# A minibinder against a *Streptomyces* RidA family protein

## The starting design

The starting design is a helical minibinder of 76 residues that lays its second helix against a RidA family protein from *Streptomyces*.

Target sequence: MERDAVNPVSWSVGMGFNQGEIVSGHSRTLYISGQTAMSKDGRPEHDGDMAAQLALSVDNVEAVLAEADMSLANLVRLNVYTTDVDLLFQHYGVLSGRLGAAGVAPTTTMLGVNRLAVPGQMVELEGTAVA

Starting binder sequence: RSKRLEEKLEELMEFLFRKGEFYYYAGAISIYNRWEFGQITDEEAEELLREYLEFLREVLKDDPEAVEFIESLLRR

Structure prediction before any mutation:
């Protein structure tokens, strides 16, 4: 499997992401449903706490990856939906630290939304992984 | 582990946070974490930081305090 960065401009590289990425020679693609700060029993947690919600959302992405015999290193695409973009960026080190520890820089979109489907949730992560 | 590189990255992150430039703060955090976790060498991190500071100087050019701060880091 190969991952080839695609950058018609260079400004994003300093910010830790590529404008695009070609992925080739993989045999499996995992599409990950949106993950929020839900317990194993489906209860929303950490109301009002962006950092804790982001951390648990990443944990839940990892749990899906692990069930498919993958890890965060397999992520090629990440969508981040949040009800408060500025607050999310203030806590961005939570996400960036987990991705950095895994040695991965997926192509990423981050959007502000009016609300998420689960009341009280402020961040939702949607990913695509390959192996 | 470069003490000078660490100090520059921490000062940049603190400055951008205080200015409310949270998008660019996230960019600085990304460089710091890649370096902290050993994904890039000191030399690679210095190069990325220099390029990022040059980019920031352009996008923040209408903020004289930011320009002065950025240039001070580029000189160090």

The binder meets two regions of the target. Along the target's helical stretch from D86 to A101, binder F17, F22 and Y25 gather around Q90, A26 rests against F89 and Y92, N33 hydrogen-bonds to S96, and F37 covers G97, G100 and A101. Binder Q39, in the following loop, reaches target G103. Near the target's N-terminus, W11, G14 and M15 receive binder I31 from helix 2 and Y52 and F55 from helix 3, while binder Y23 bridges the regions by touching target M15 and F89.

All structures and outcomes here are computed by a structural model, and although plausible, they have not been verified by measurement. Each variant is built on and compared with the baseline, the best design so far.

## Helix 2 and the adjoining face of helix 3

Y25R/A26P is predicted to weaken affinity for the target greatly. In the baseline, Y25 lies against target Q90 and A26 against F89 and Y92, but the variant cannot be placed reliably. Proline lacks a backbone amide hydrogen and may distort the main binding helix, although the exchange of a ring for a charged arginine could also contribute.

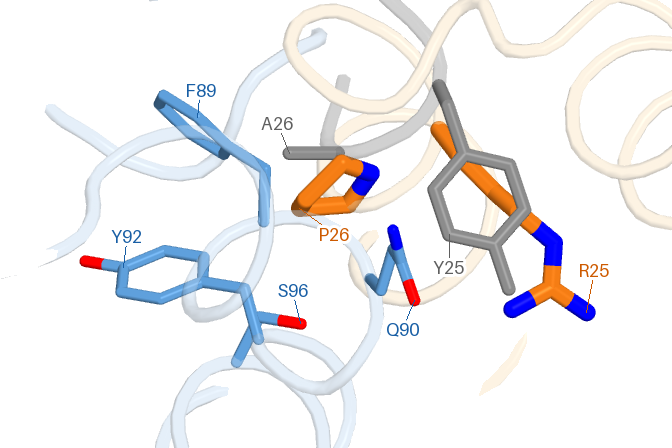
Binder edits Y25R/A26P near target F89, Q90, Y92 and S96, with old side chains in gray, new ones in orange and target residues in blue. These views use one predicted model apiece and draw its polar contacts as dashes; only those that persist from model to model count as bonds in the text.

Y23D/F37W is computed to be highly unfavorable for binding. No dependable arrangement emerges to replace the contacts of Y23 with target M15 and F89, or of F37 with G97, G100 and A101. Aspartate brings charge to a nonpolar spot, and tryptophan may be too broad for the surface that phenylalanine covers.

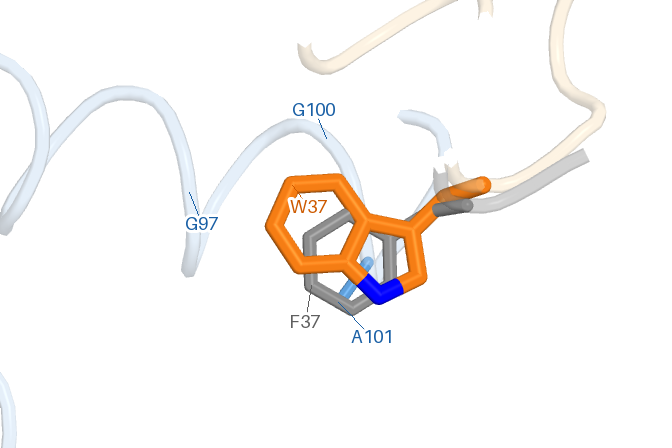
Binder edit F37W beside target G97, G100 and A101.

Evaluated next, F37K/F55M gives a binder predicted to bind far more weakly than the baseline. It gives up the ring over target G97, G100 and A101 and the ring against W11 and M15, and its placement is uncertain. Glycine and alanine leave a helix surface open to a flat ring, for which a flexible, charged lysine is probably a poor substitute.

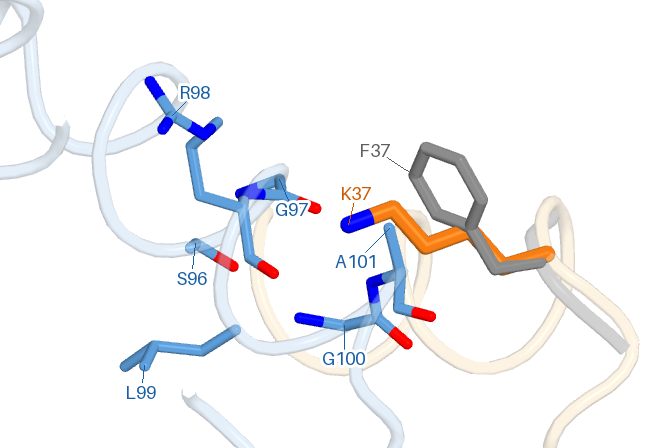
Binder edit F37K near target G97, G100 and A101, with the variant laid onto the earlier design's pose.

With Y23M/L48Y, the binder may well bind the target more avidly, as the model predicts a clear gain. M23 keeps the contact with target F89 but releases M15, and Y48 rests on V13 and G14, which leucine only grazed. Binder I29 also meets target G93, and Q39 hydrogen-bonds to the G103 backbone. The larger ring and the pliable methionine may together seat the binder better, and both edits enter the baseline.

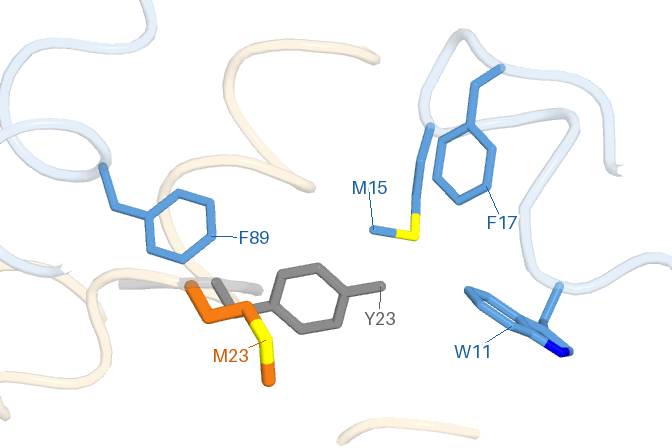
Binder edit Y23M among target W11, M15, F17 and F89.

Y25H/Y52F is expected to lower affinity. H25 only skims target F89 and Q90, where tyrosine lay firmly against Q90, and binder I29 loses G93. F52 still touches target M15, so the contacts point toward the smaller, more polar histidine without excluding a role for the hydroxyl lost at 52.

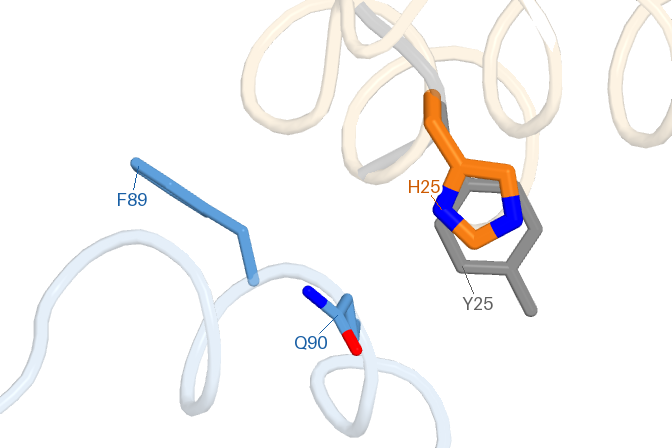
Binder edit Y25H beside target F89 and Q90.

## Along helix 2, from target D86 to V104

S30Y/R34S has essentially no effect on predicted binding, although the binder shifts on the target. S30 and R34 had hydrogen-bonded to the backbones of target M15 and V13. Y30 now lies among G16, S96, L99, G100 and V104, bonding to the V104 backbone, while S34 bonds to that of G100. Other contacts form too, but binder F17 and Y25 lose target Q90, and F22 loses D86. The gains and losses appear to cancel, and the baseline stands.

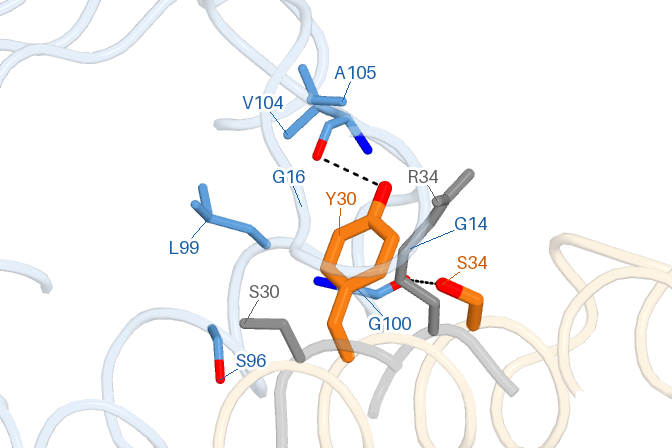
Binder edits S30Y/R34S near target G16, S96, L99, G100 and V104.

The F17N/F37I binder is modelled as binding more weakly than the baseline. N17 hardly reaches target Q90, and I37 keeps G100 and A101 but leaves G97 uncovered. Nearby, binder N33, R34 and Q39 also lose contacts. A branched side chain probably cannot spread over this flat patch as phenylalanine does, though the loss at 17 may add to the cost.

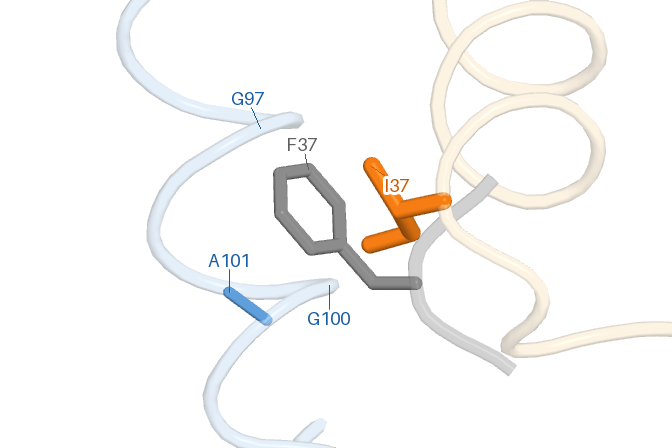
Binder edit F37I beside target G97, G100 and A101.

With Y25W/Y48H, the binder is expected to bind much less avidly. The tyrosines had met target Q90 at one site and V13 and G14 at the other, and the model finds no convincing position for the variant. Tryptophan may crowd the first site, or histidine may cover too little of the second.

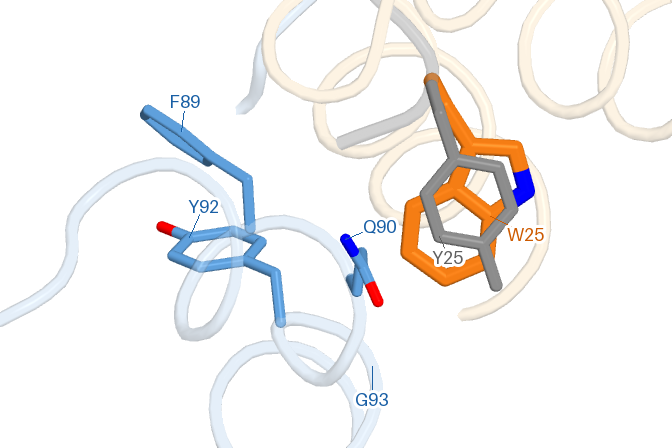
Binder edit Y25W near target F89, Q90, Y92 and G93.

Y25F/N33D leaves predicted affinity about as it is and is not retained. F25 meets target Q90 as tyrosine does, suggesting that the hydroxyl is dispensable. D33 preserves the hydrogen bond to S96 and adds one to the G97 backbone, while binder Q39 moves its backbone bond from target G103 to G100.

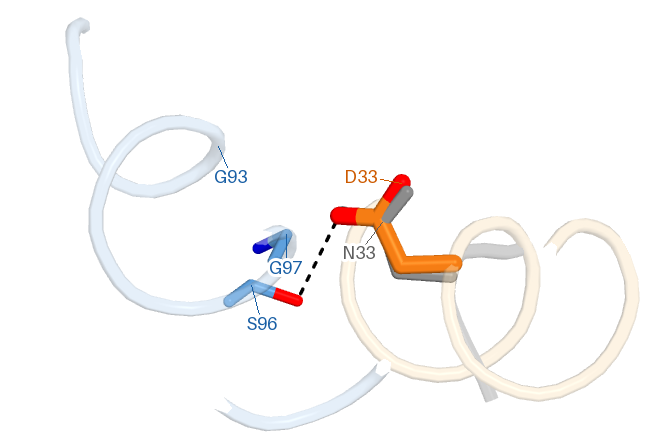
Binder edit N33D beside target G93, S96 and G97.

F22Y/I31M is computed to be favorable for binding, and both edits join the baseline. Y22 lies against target D86 and Q90 and M31 against G14, just as their predecessors did, so the contacts do not explain the gain. A hydroxyl may suit those polar neighbors, and unbranched methionine is generally more at ease in a helix than isoleucine.

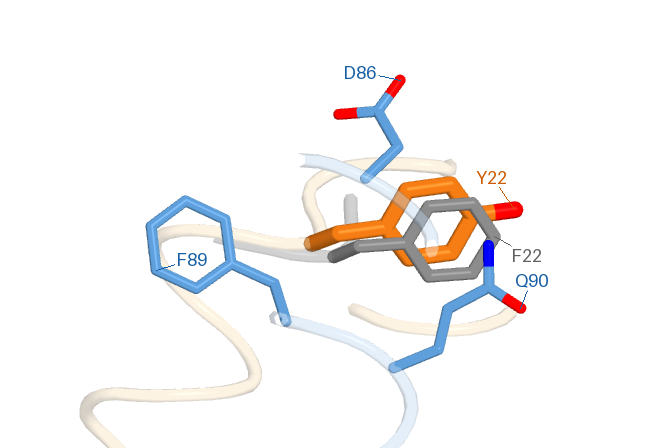
Binder edit F22Y beside target D86, F89 and Q90.

## The middle of helix 2 and the target's N-terminal segment

On evaluation, I29L/R34K is predicted to bind more weakly than the baseline. L29 still meets target G93, but K34 loses arginine's hydrogen bond to the V13 backbone and only brushes G16 and A105. Binder Y25 also loses target Q90, and N33 loses G97. Lysine keeps the charge without arginine's reach and array of donors, which may matter in this arrangement, although the shifted S30Y/R34S variant manages without arginine.

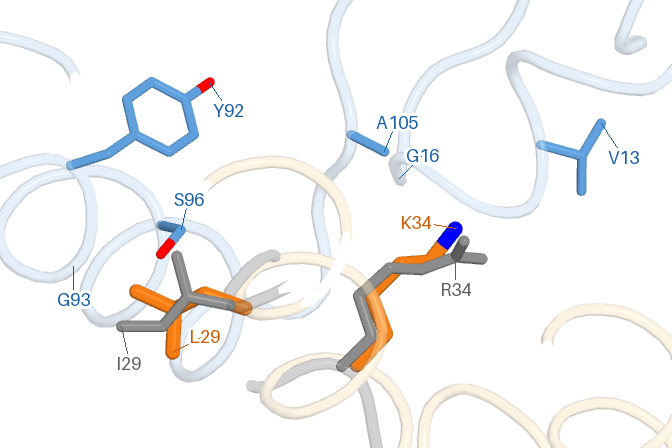
Binder edits I29L/R34K near target V13, G16, G93 and A105.

With E51Q/F55V, the binder is expected to hold the target much as before, and the baseline is kept. Q51 turns a glancing contact with target S10 into a hydrogen bond, and binder S30 gains contact with M15, while the short V55 no longer reaches W11. Either these changes offset each other or this edge of the interface contributes little.

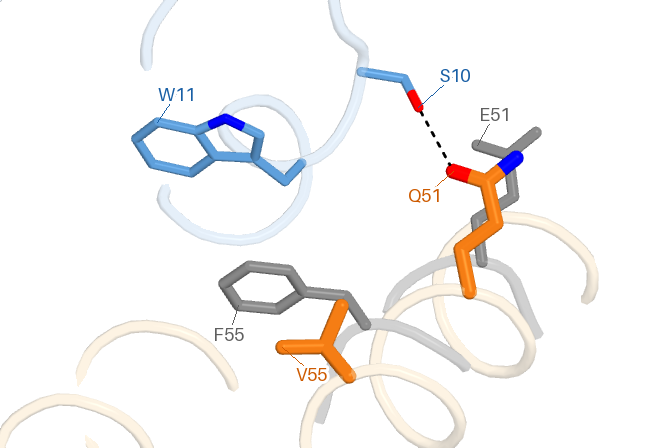
Binder edits E51Q/F55V beside target S10 and W11.

G27P/I29T is predicted to reduce affinity despite forming new contacts. P27 leans on target M15, which glycine scarcely reached, and binder F55 also meets M15. T29 trades the nonpolar contact with G93 for a hydrogen bond to S96. Strain from a proline within the helix, the uncovering of G93, or both may outweigh these additions.

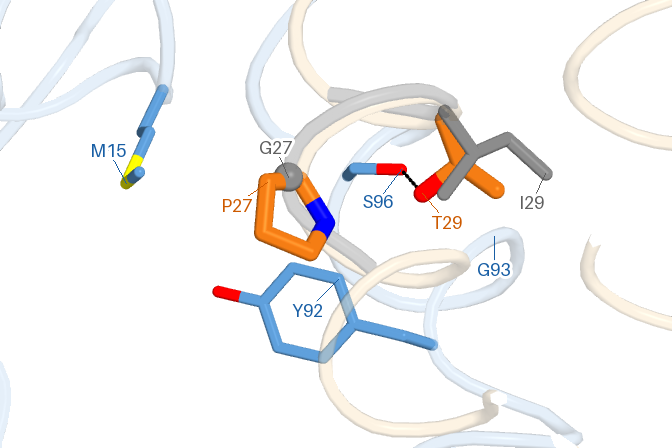
Binder edits G27P/I29T near target M15, Y92, G93 and S96.

S30D/M31L is modelled as unfavorable for binding. Where serine lightly touched target M15, Y92 and S96, D30 contacts G16 and hydrogen-bonds to S96, while L31 largely withdraws from G14. Binder M23 and Y52 gain contacts with target M15 and G14, but I29 and N33 lose G93 and G97. Partly burying a carboxylate may cost more than its bond returns, and leucine may lack methionine's reach.

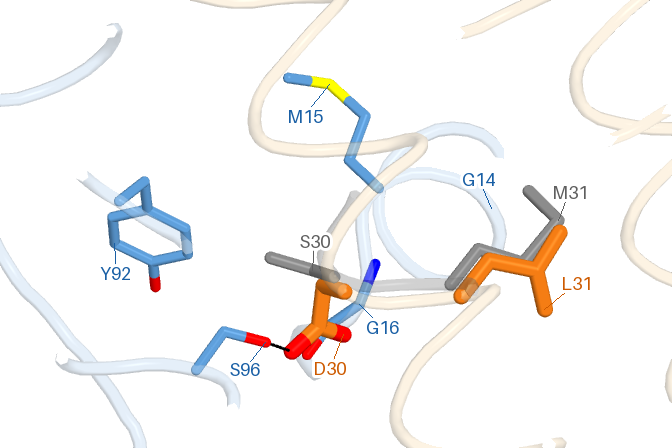
Binder edits S30D/M31L near target G14, M15, G16, Y92 and S96.

The A26I/G27A binder is predicted to bind far more weakly than the baseline, and its position on the target is unresolved. A26 had sat against target F89 and Y92, with G27 just within reach of G14 and M15. Both edits add bulk where the helix approaches the target closely, so crowding is the likely cause.

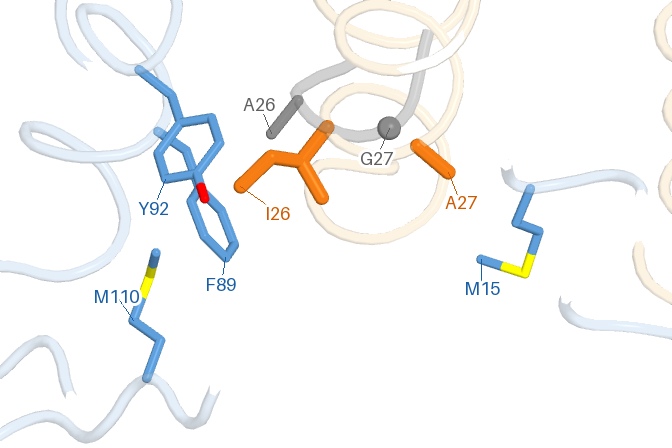
Binder edits A26I/G27A among target M15, F89, Y92 and M110.

## The loop after helix 2 and the flanking helices

With I29N/Q39E, the model suggests that the binder binds less avidly. N29 replaces isoleucine's nonpolar contact at target G93 with hydrogen bonds to the G93 backbone and S96. E39 still touches G103 but loses G100. As with threonine at 29, new polar bonds may merely replace bonds to water, and glutamate cannot donate to backbone carbonyls as an amide can.

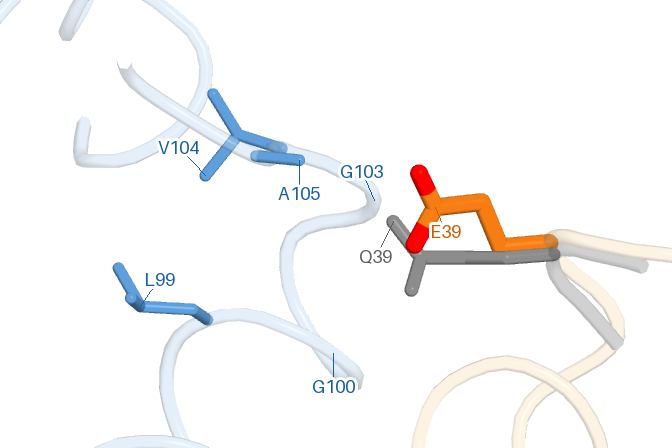
Binder edit Q39E near target G100, G103 and V104.

F17L/N33D leaves computed affinity roughly unchanged and is set aside. L17 retains only a faint contact with target Q90, and binder I29 loses G93, while D33 again hydrogen-bonds to S96 and the G97 backbone. This second neutral result suggests that position 33 accepts either asparagine or aspartate, and that the ring at 17 is not essential.

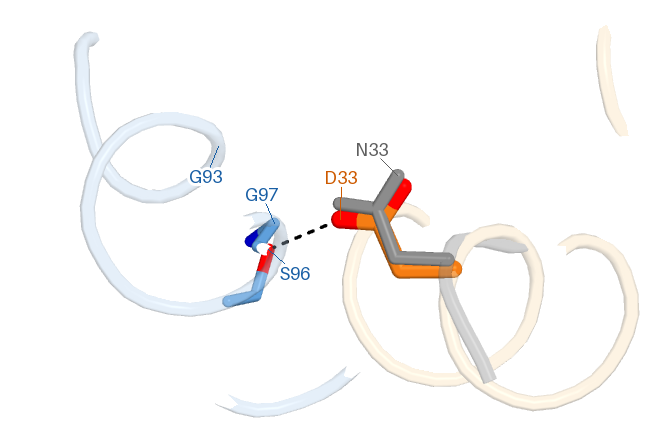
Binder edit N33D beside target G93, S96 and G97.

Q39N/I70V is predicted to favor binding, and it becomes the baseline. Glutamine had rested against target G100 and G103, whereas the shorter N39 hydrogen-bonds to the G100 backbone. Position 70, in helix 4, has no lasting contact with the target in either form. A less flexible amide is a plausible source of the gain, but an indirect effect of valine remains possible.

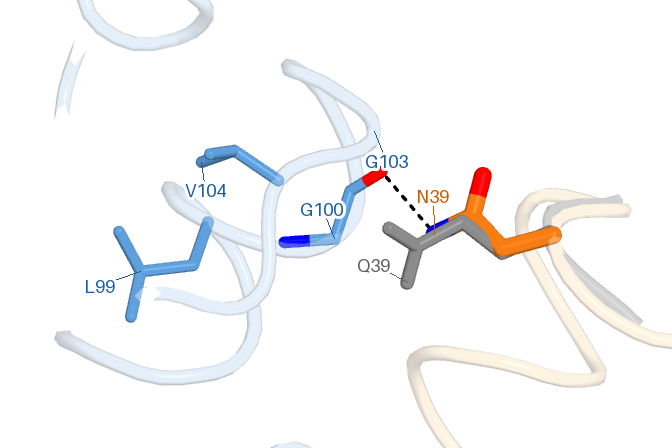
Binder edit Q39N near target L99, G100, G103 and V104.

Evaluated on that baseline, M13R/F69V is expected to bind about as strongly and is not carried forward. These binder positions, in helices 1 and 4, stay clear of the target before and after the edits, consistent with the neutral result. The only added contact is between binder I29 and target Y92.

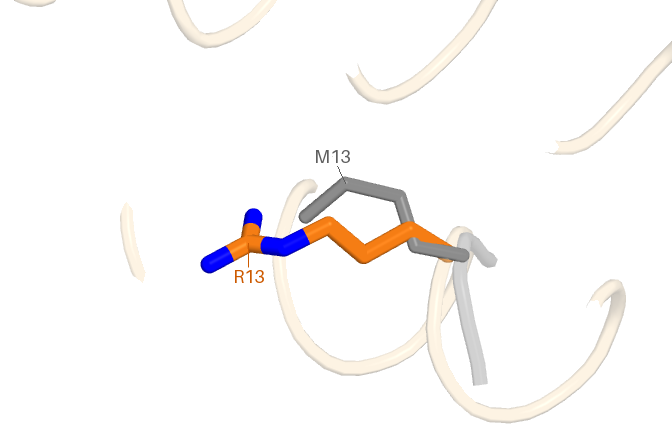
Binder edit M13R, with no target residue close enough to be drawn.

## The resulting complex

The best design overall carries F22Y/Y23M/I31M/Q39N/L48Y/I70V. It is predicted to bind far better than the starting design, and its interface is modelled with confidence.

Final binder sequence: RSKRLEEKLEELMEFLFRKGEYMYYAGAISMYNRWEFGNITDEEAEEYLREYLEFLREVLKDDPEAVEFVESLLRR

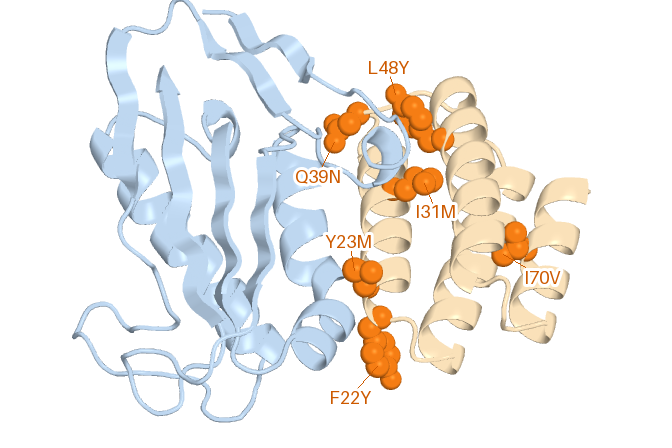
The whole final complex, with the target in pale blue, the binder in pale orange and the side chains that differ from the start as orange spheres.

## What the target wants from a binder

The predictions favor an intact helix 2 whose side chains complement the target's surface, though every edit comes in a pair and individual preferences are inferred. Around target D86, F89 and Q90, they favor tyrosine at binder position 22, methionine at 23, and tyrosine or phenylalanine at 25. Alanine at 26 and glycine at 27 allow a close approach. The target's exposed glycines appear to suit broad or nonpolar cover, supplied by binder I29 over G93, F37 over G97 and G100, M31 at G14, and Y48 at neighboring V13. Binder Y52 adds contact with target M15.

Polar side chains are favored where they meet a specific partner: asparagine or aspartate at 33 for target S96, and S30, R34 and N39 for the backbones of target M15, V13 and G100. Binder E51 also bonds to target S10 in the final complex, while positions 13, 17, 55 and 69 appear more tolerant of change.

The predictions argue against proline in helix 2, added bulk at 26 and 27, charge at 23 or 37, tryptophan at 25 or 37, and polar replacements for I29. An extra hydrogen bond alone is no sign of a better design, particularly when it displaces a well-fitted nonpolar contact.